# Reviewing a minibinder for a Cytophagales lipocalin-like protein

The site on this target, a lipocalin-like domain-containing protein from Cytophagales, posed a problem of mixed chemistry. Its strands carried nonpolar side chains alongside glutamates, and the surrounding loops were largely polar. A binder had to cover the greasy surface without stranding charged and polar groups away from water.

Target sequence: MKRTFNTPLHYLASLLLLLSMFTYACGSKEGKVEGVNMLYGTESKMWKTRREEDASGDKVKQSSEQKQEELRFFANGQYVMTSPTESVNGKYTFDQAAKKITLTPDNGNTANTFDVVTLTDDRLTLRSPSGAELQLEAE

Starting minibinder, 69 residues: SEEEARRLAEEAERLIRSGGDEEEIDRLYREVKALARRIGSEEARRIYERLRNDYVMFKFFRGPYPYNQ

Predicted structure:
Amino acid sequence: MKRTFNTPLHYLASLLLLLSMFTYACGSKEGKVEGVNMLYGTESKMWKTRREEDASGDKVKQSSEQKQEELRFFANGQYVMTSPTESVNGKYTFDQAAKKITLTPDNGNTANTFDVVTLTDDRLTLRSPSGAELQLEAE
Amino acid sequence: SEEEARRLAEEAERLIRSGGDEEEIDRLYREVKALARRIGSEEARRIYERLRNDYVMFKFFRGPYPYNQ
Repeated sequence: MKRTFNTPLHYLASLLLLLSMFTYACGSKEGKVEGVNMLYGTESKMWKTRREEDASGDKVKQSSEQKQEELRFFANGQYVMTSPTESVNGKYTFDQAAKKITLTPDNGNTANTFDVVTLTDDRLTLRSPSGAELQLEAE
Repeated sequence: SEEEARRLAEEAERLIRSGGDEEEIDRLYREVKALARRIGSEEARRIYERLRNDYVMFKFFRGPYPYNQ
């Protein structure tokens, strides 16, 4: 004997659980992109690499030189990248709506555009066009 | 020569933009740097300094780039 009576409450509860799981995963604090002022704080803020991942999500070994590299953003739209052997300047733009940052070296012809995956007062995650990610930490 | 420095720098820039092999990019960069110092001209210096900016950007983000495959 077939029943035409359905109990939509069970389907609604299951749907809400699924939505909650998706919402929880999508609403995670780790993907938050706050305003551009988080890049430079008051006048400038220094960022150092904490972790790199390749396009497959695997951790990449950082060299001793890479651990000493610093990226500083300034409120005036400039950035400085320094290493033990090199120091270069450039200009950046941040498209808040698109969640993209573009770095243009002062003497270079090539602008580099990255997806901003995370930006808070102490965390910055950039994704390259290849899908690799660089996780930086504010100092 | 300046023409040689320009050719090497353009090749390095091409590899940088395409995510080419880091070891090759490092070698080309050092070669352009040495050549520009030997030539000593303003043109050679501009070629080297332009490449340096792009090279430092590449080295900063090199870890997760395809060259690690």

Binding was never measured; all structures and outcomes here were computed predictions. Every swap was made in the binder, and each step began from the best design so far.

## Step 1. P64->M

The P64->M variant was predicted to bind tighter than the starting design. In the binder's C-terminal loop, proline had touched only target A132. Methionine kept that contact and spread across target F114, L126, R127, S128, E133 and L134. Its longer, flexible side chain probably covered nonpolar surface that proline could not reach. The swap was kept.

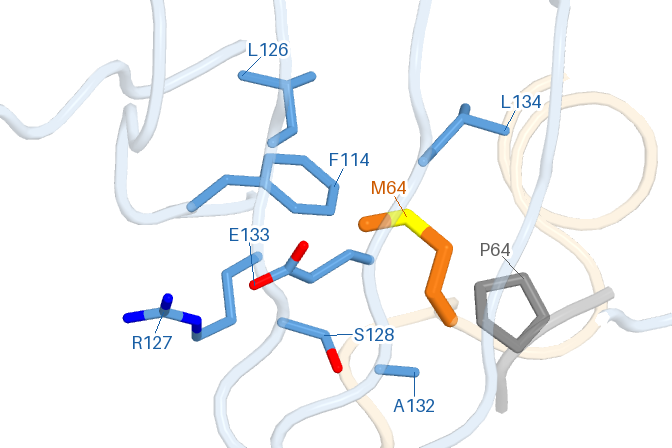
P64->M is shown with the old side chain in gray, the new one in orange, and target residues, including F114, L126 and L134, in blue. Only one of the repeated predictions is pictured each time, with dashes for its possible hydrogen bonds; the discussion ignores those that don't recur across predictions.

## Step 2. Y48->I and M64->Q

When Y48->I and M64->Q were introduced, modelled binding weakened. Binder Q64 retained only target A132, suggesting that a polar amide suited methionine's patch poorly. In helix 3, binder I48 lost tyrosine's glancing contact with target E86, so either swap could have contributed. Neither was kept.

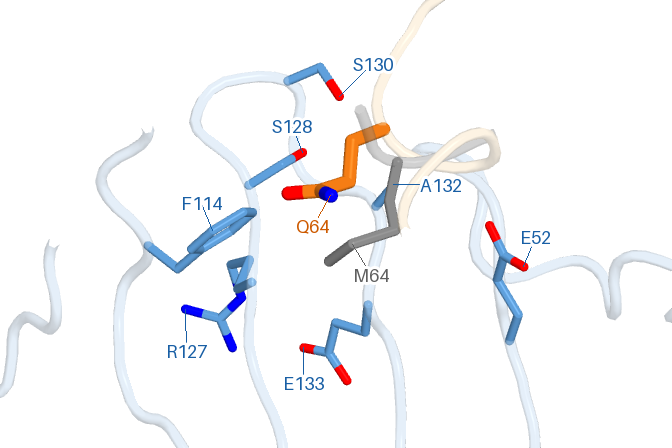
M64->Q is shown with target residues including F114, S128 and A132.

## Step 3. R52->K and Y65->S

Together, R52->K and Y65->S were expected to weaken the complex. In binder helix 3, lysine lay against target E86 and V88 as arginine had. In the loop, serine gave up tyrosine's faint contact with target N112, and binder P66 left target P129. These small changes did not single out a cause, and the pair was dropped.

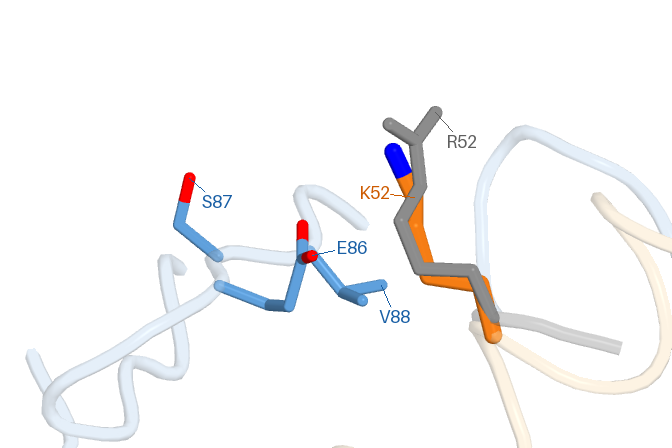
R52->K is shown beside target E86, S87 and V88.

## Step 4. N53->R and D54->H

Per the model, N53->R with D54->H probably lowered affinity. Both original helix 3 residues had only grazed the target. Binder R53 now rested on target N107 and G108, while binder H54 brushed target T110 instead of N109. Elsewhere, binder R52, V56 and P66 lost target V88, M81 and P129 respectively, which may have outweighed the new contacts. Both swaps were discarded.

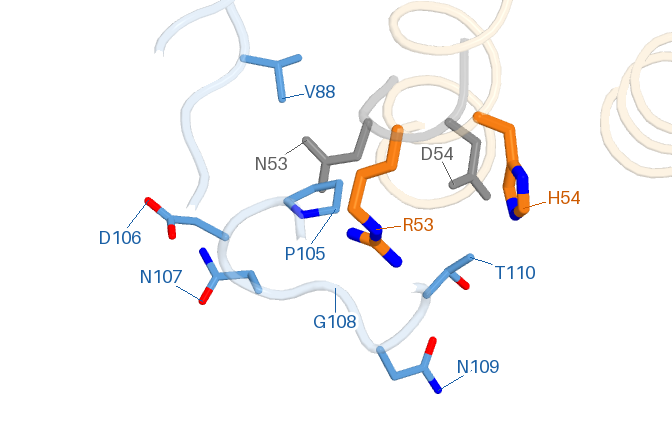
N53->R and D54->H are shown with target V88 and the stretch from P105 to T110.

## Step 5. R62->D

Against the best design so far, the R62->D variant was predicted to bind more weakly. The binder's loop arginine had formed salt bridges with target E65 and E69. Aspartate lost them and sat near target E52, apparently trading attraction for repulsion in this pose. Arginine stayed.

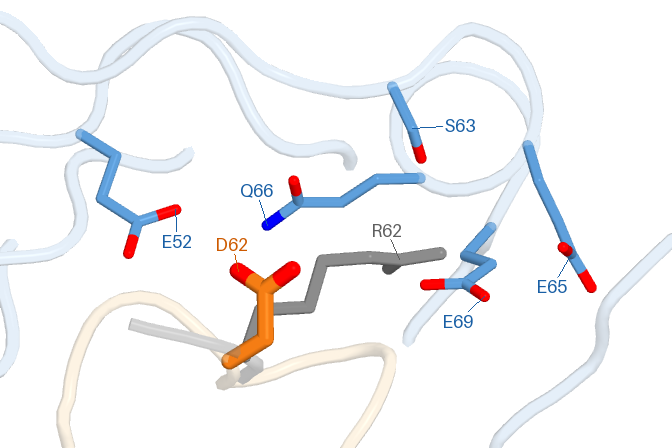
R62->D is shown with target residues including E52, E65 and E69.

## Step 6. M64->Y

With M64->Y introduced, predicted binding improved greatly. Tyrosine kept target F114 and S128 but left the L126 and L134 side of the patch for N112 and P129. It formed hydrogen bonds to target N112 and the backbone of T113.

The pose shifted too, bringing binder M57 onto target F114 and binder F61 onto target E52 and S128, at the cost of some earlier packing. A ring that could both pack and hydrogen bond plausibly suited this border between nonpolar and polar surface. Y64 was carried forward.

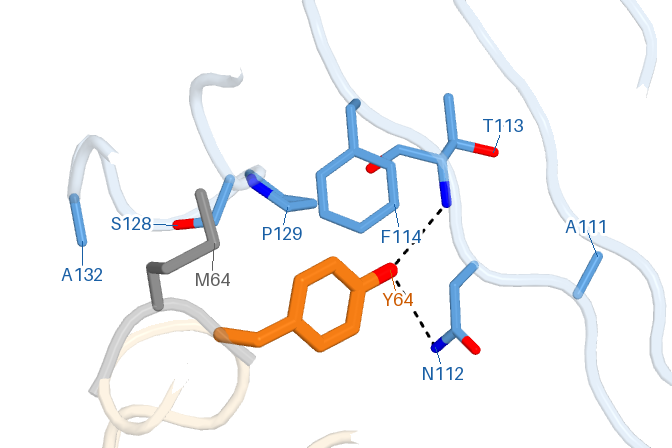
M64->Y is shown with target residues including N112, T113, F114 and P129.

## Step 7. M57->A

M57->A was expected to weaken the complex severely. From binder helix 3, methionine had reached target M81, N112 and F114. The alanine variant could not be placed reliably, so its contacts were unknown, but a lone methyl group probably left that space unfilled. Methionine was retained.

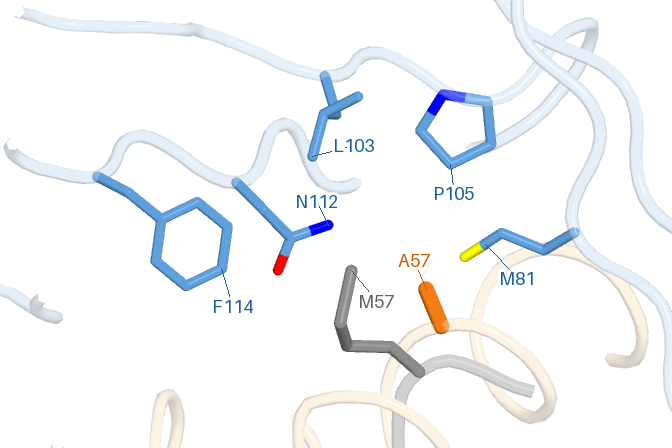
M57->A is shown with target residues including M81, N112 and F114.

## Step 8. Y64->L

According to the model, Y64->L probably reduced affinity. Leucine settled on much of the surface methionine had used, including target L126, A132 and L134, and lost tyrosine's hydrogen bonds. The pose shifted, and binder M57 left target N112 and F114. Nonpolar packing alone seemed unable to replace tyrosine, which stayed.

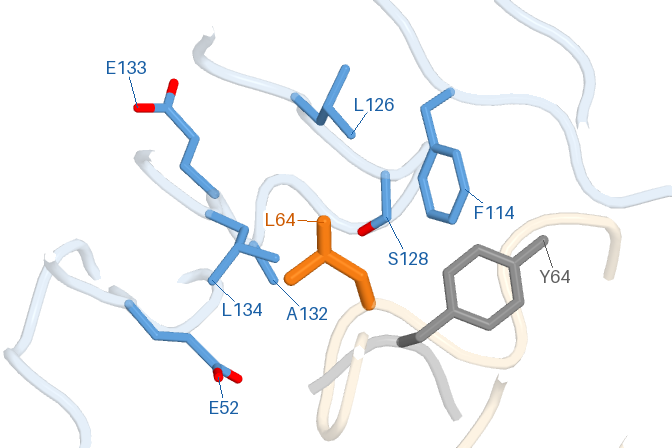
Y64->L is shown with target residues including F114, L126 and L134.

## Step 9. Y29->F and P66->L

The variant with Y29->F and P66->L was predicted to bind tighter than the best design so far. In helix 2, binder F29 still lay against target E86 but lacked the hydroxyl to hydrogen bond with it; binder Y48 now made such a bond instead. In the loop, leucine only skimmed target S130, where proline had packed.

Hydrogen bonds from binder G63 to target S130 and from binder Y64 to target N112 disappeared. The contacts did not readily explain the gain, and neither swap was tested alone. Both were carried forward.

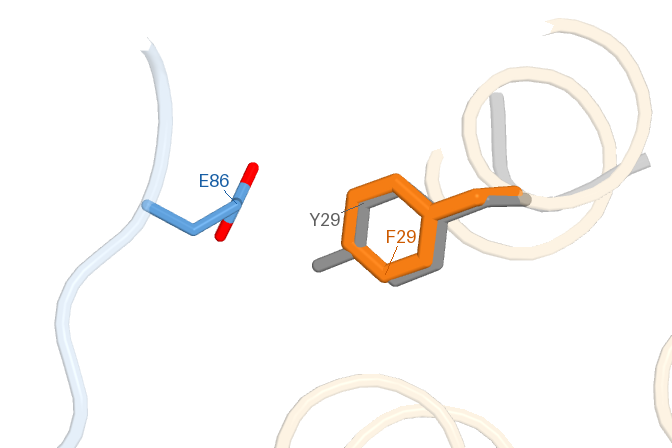
Y29->F is shown beside target E86.

## Step 10. R50->M

When R50->M was introduced, computed binding stayed about the same. Both side chains at this helix 3 position merely brushed target N109, so the charge seemed to matter little. A new contact between binder N68 and target A55 brought no evident benefit, and the swap was not adopted.

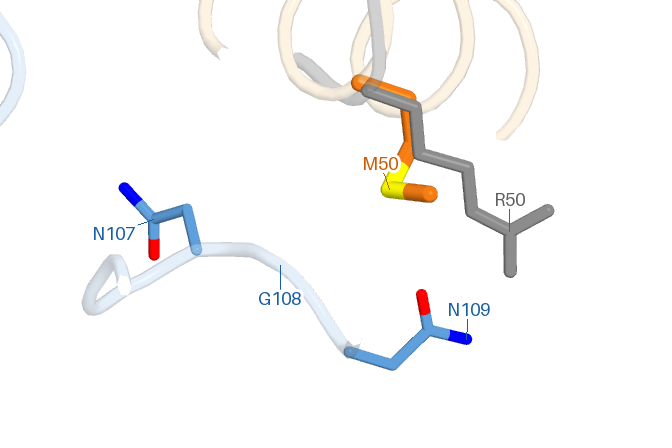
R50->M is shown near target N107, G108 and N109.

## Step 11. E49->K and L66->A

The pairing of E49->K and L66->A was expected to loosen the complex. In binder helix 3, glutamate had rested against target N107, which lysine hardly reached. In the loop, alanine touched target S130 as lightly as leucine had. The reduced contact with target N107 may have mattered, but the two effects could not be separated. Both swaps were dropped.

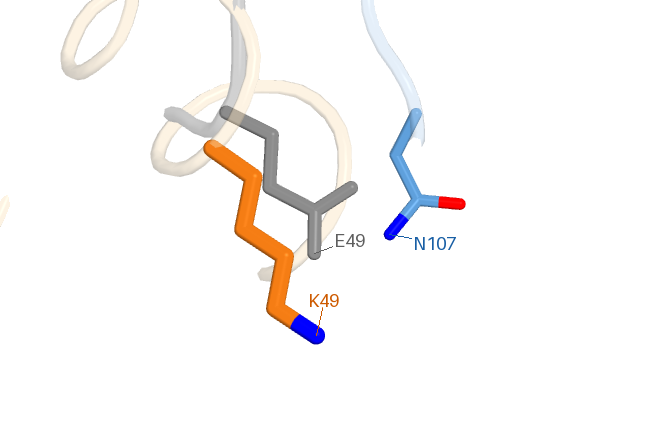
E49->K is shown beside target N107.

## Step 12. F60->N and Y65->R

Per the model, F60->N with Y65->R probably lowered affinity sharply. Binder F60, at the end of helix 3, had nestled among target T49, E69, L71, M81, L134 and L136, while binder Y65 had hydrogen bonded to target N112. No dependable pose emerged for the variant. Replacing a ring with a small amide in a largely nonpolar pocket was the likelier cause, though it was not isolated. Neither swap was kept.

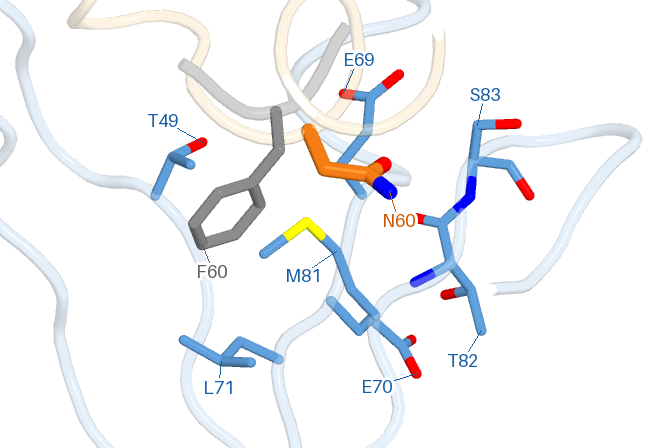
F60->N is shown with the variant laid onto the earlier design's pose, near target T49, L71 and M81.

## Step 13. Y64->M

Compared with the best design so far, the Y64->M variant was predicted to bind far more weakly. Methionine returned to its old patch around target L126 and L134, giving up target N112, P129 and the hydrogen bond to the T113 backbone. Binder M57 also lost target F114, and binder F61 lost target E52. This near reversal of step 6 suggested that tyrosine helped position its neighbours. It remained in place.

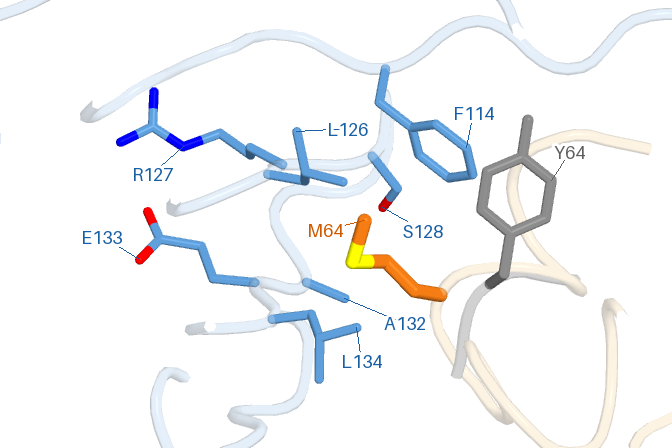
Y64->M is shown with target residues including F114, L126 and A132.

## Step 14. R50->S

With R50->S in the binder, modelled binding was essentially unchanged. Serine made no lasting contact, but arginine had only grazed target N109. As in step 10, the position appeared peripheral, and arginine stayed.

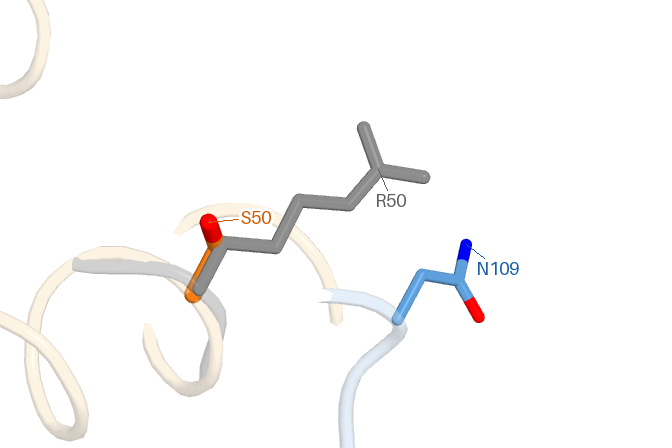
R50->S is shown near target N109.

## Step 15. R62->E

R62->E was expected to leave the complex about as stable as before. By now, binder R62 no longer made the salt bridges it had before step 5. It touched target V60 and hydrogen bonded through its own backbone to target E52, and glutamate preserved that bond. The altered pose may explain why an acid was tolerated this time, although glutamate also reaches farther than aspartate. The swap was not adopted.

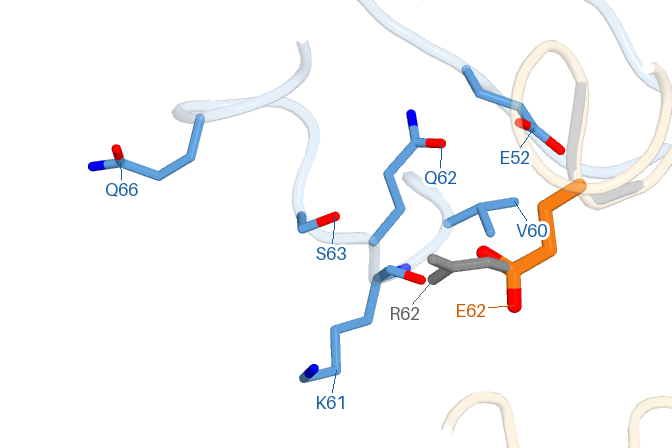
R62->E is shown with target residues including E52, V60 and Q66.

## Step 16. V56->R

In the model, V56->R probably cost a great deal of affinity. Valine in binder helix 3 had fitted against target M81, E86 and V88. Arginine added salt bridges to target E69 and E86 and a hydrogen bond to the M81 backbone, while binder F29 lost target E86. The new polar contacts looked favorable, but perhaps could not repay the cost of burying a large charged group in valine's place. Valine was retained.

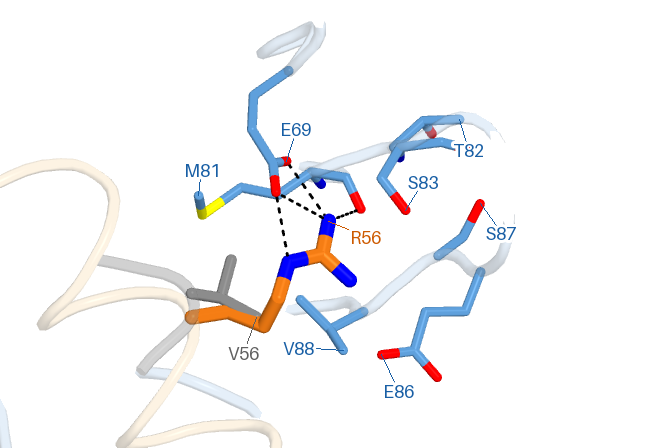
V56->R is shown with target residues including E69, M81, E86 and V88.

## Step 17. N53->M

The N53->M variant was predicted to bind much more weakly than the best design so far. Methionine in helix 3 kept asparagine's contact with target P105 and added V88, but the pose shifted and binder E49 left target N107. Other contacts were gained, including a salt bridge from binder R52 to target E86, so the contacts gave no clear explanation. A longer side chain may have disturbed the seating of the helix, which would also fit step 4. The swap was discarded.

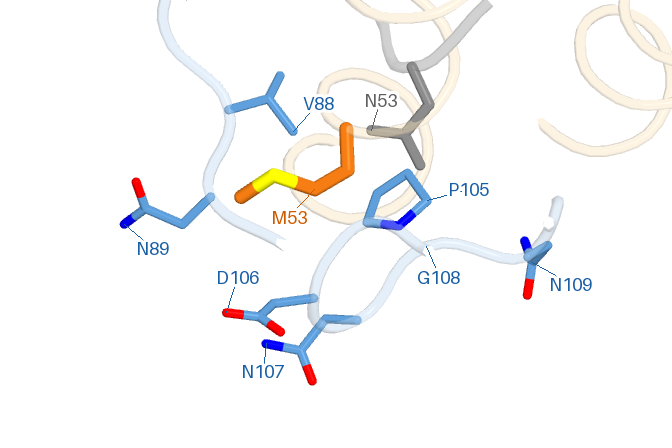
N53->M is shown with target residues including V88, P105 and N107.

## Step 18. F61->L and Y65->E

When F61->L and Y65->E were introduced into the binder loop, predicted binding fell steeply. Leucine held target F114 and L134 but lost the ring's reach to E52, S128, A132 and E133. Glutamate lost tyrosine's hydrogen bond to target N112, and binder Y64 slipped off target S128. Either missing ring could have been responsible, and neither swap was kept.

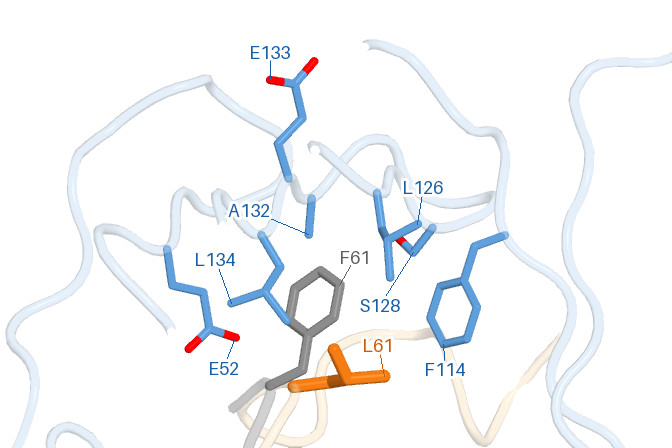
F61->L is shown with target residues including E52, F114 and L134.

## The final design and what the target wants

The best design overall came from step 9 and differed from the start by Y29->F, P64->Y and P66->L. It was predicted to bind far better than the starting design, and its interface was modelled with confidence.

Final sequence: SEEEARRLAEEAERLIRSGGDEEEIDRLFREVKALARRIGSEEARRIYERLRNDYVMFKFFRGYYLYNQ

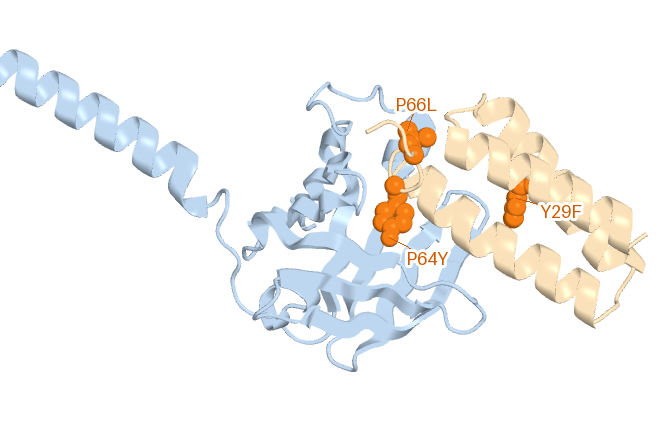
The whole final complex is shown with the target in pale blue, the binder in pale orange, and side chains that differ from the start as orange spheres.

The predictions favored a nonpolar core built from binder helix 3 and the following loop. Compact V56 lay on target M81 and V88, and the binder's longer M57 spanned target M81 and F114. Binder F60 covered target L71, M81 and L136, while binder F61 covered target F114 and L134, though both rings were tested only in paired swaps. The clearest preference was for tyrosine at binder position 64, packed against target F114 and P129 and hydrogen bonded to the T113 backbone.

Around that core, the favored design matched target E86 with binder K33 and Y48, target E65 with binder K59, and target N112 with binder Y65. None of these pairings was tested alone, and binder F29 and L66 were supported only as a pair. Binder position 50 tolerated both replacements, while the effect of an acid at 62 may have depended on the pose.

The predictions argued against shrinking binder M57, putting a bulky charge at 56, lengthening N53, or giving up the aromatic rings at 60, 61 and 64. They favored side chains that fitted the nonpolar patch and met its polar edge, and extra contacts, even salt bridges, did not reliably improve on that fit.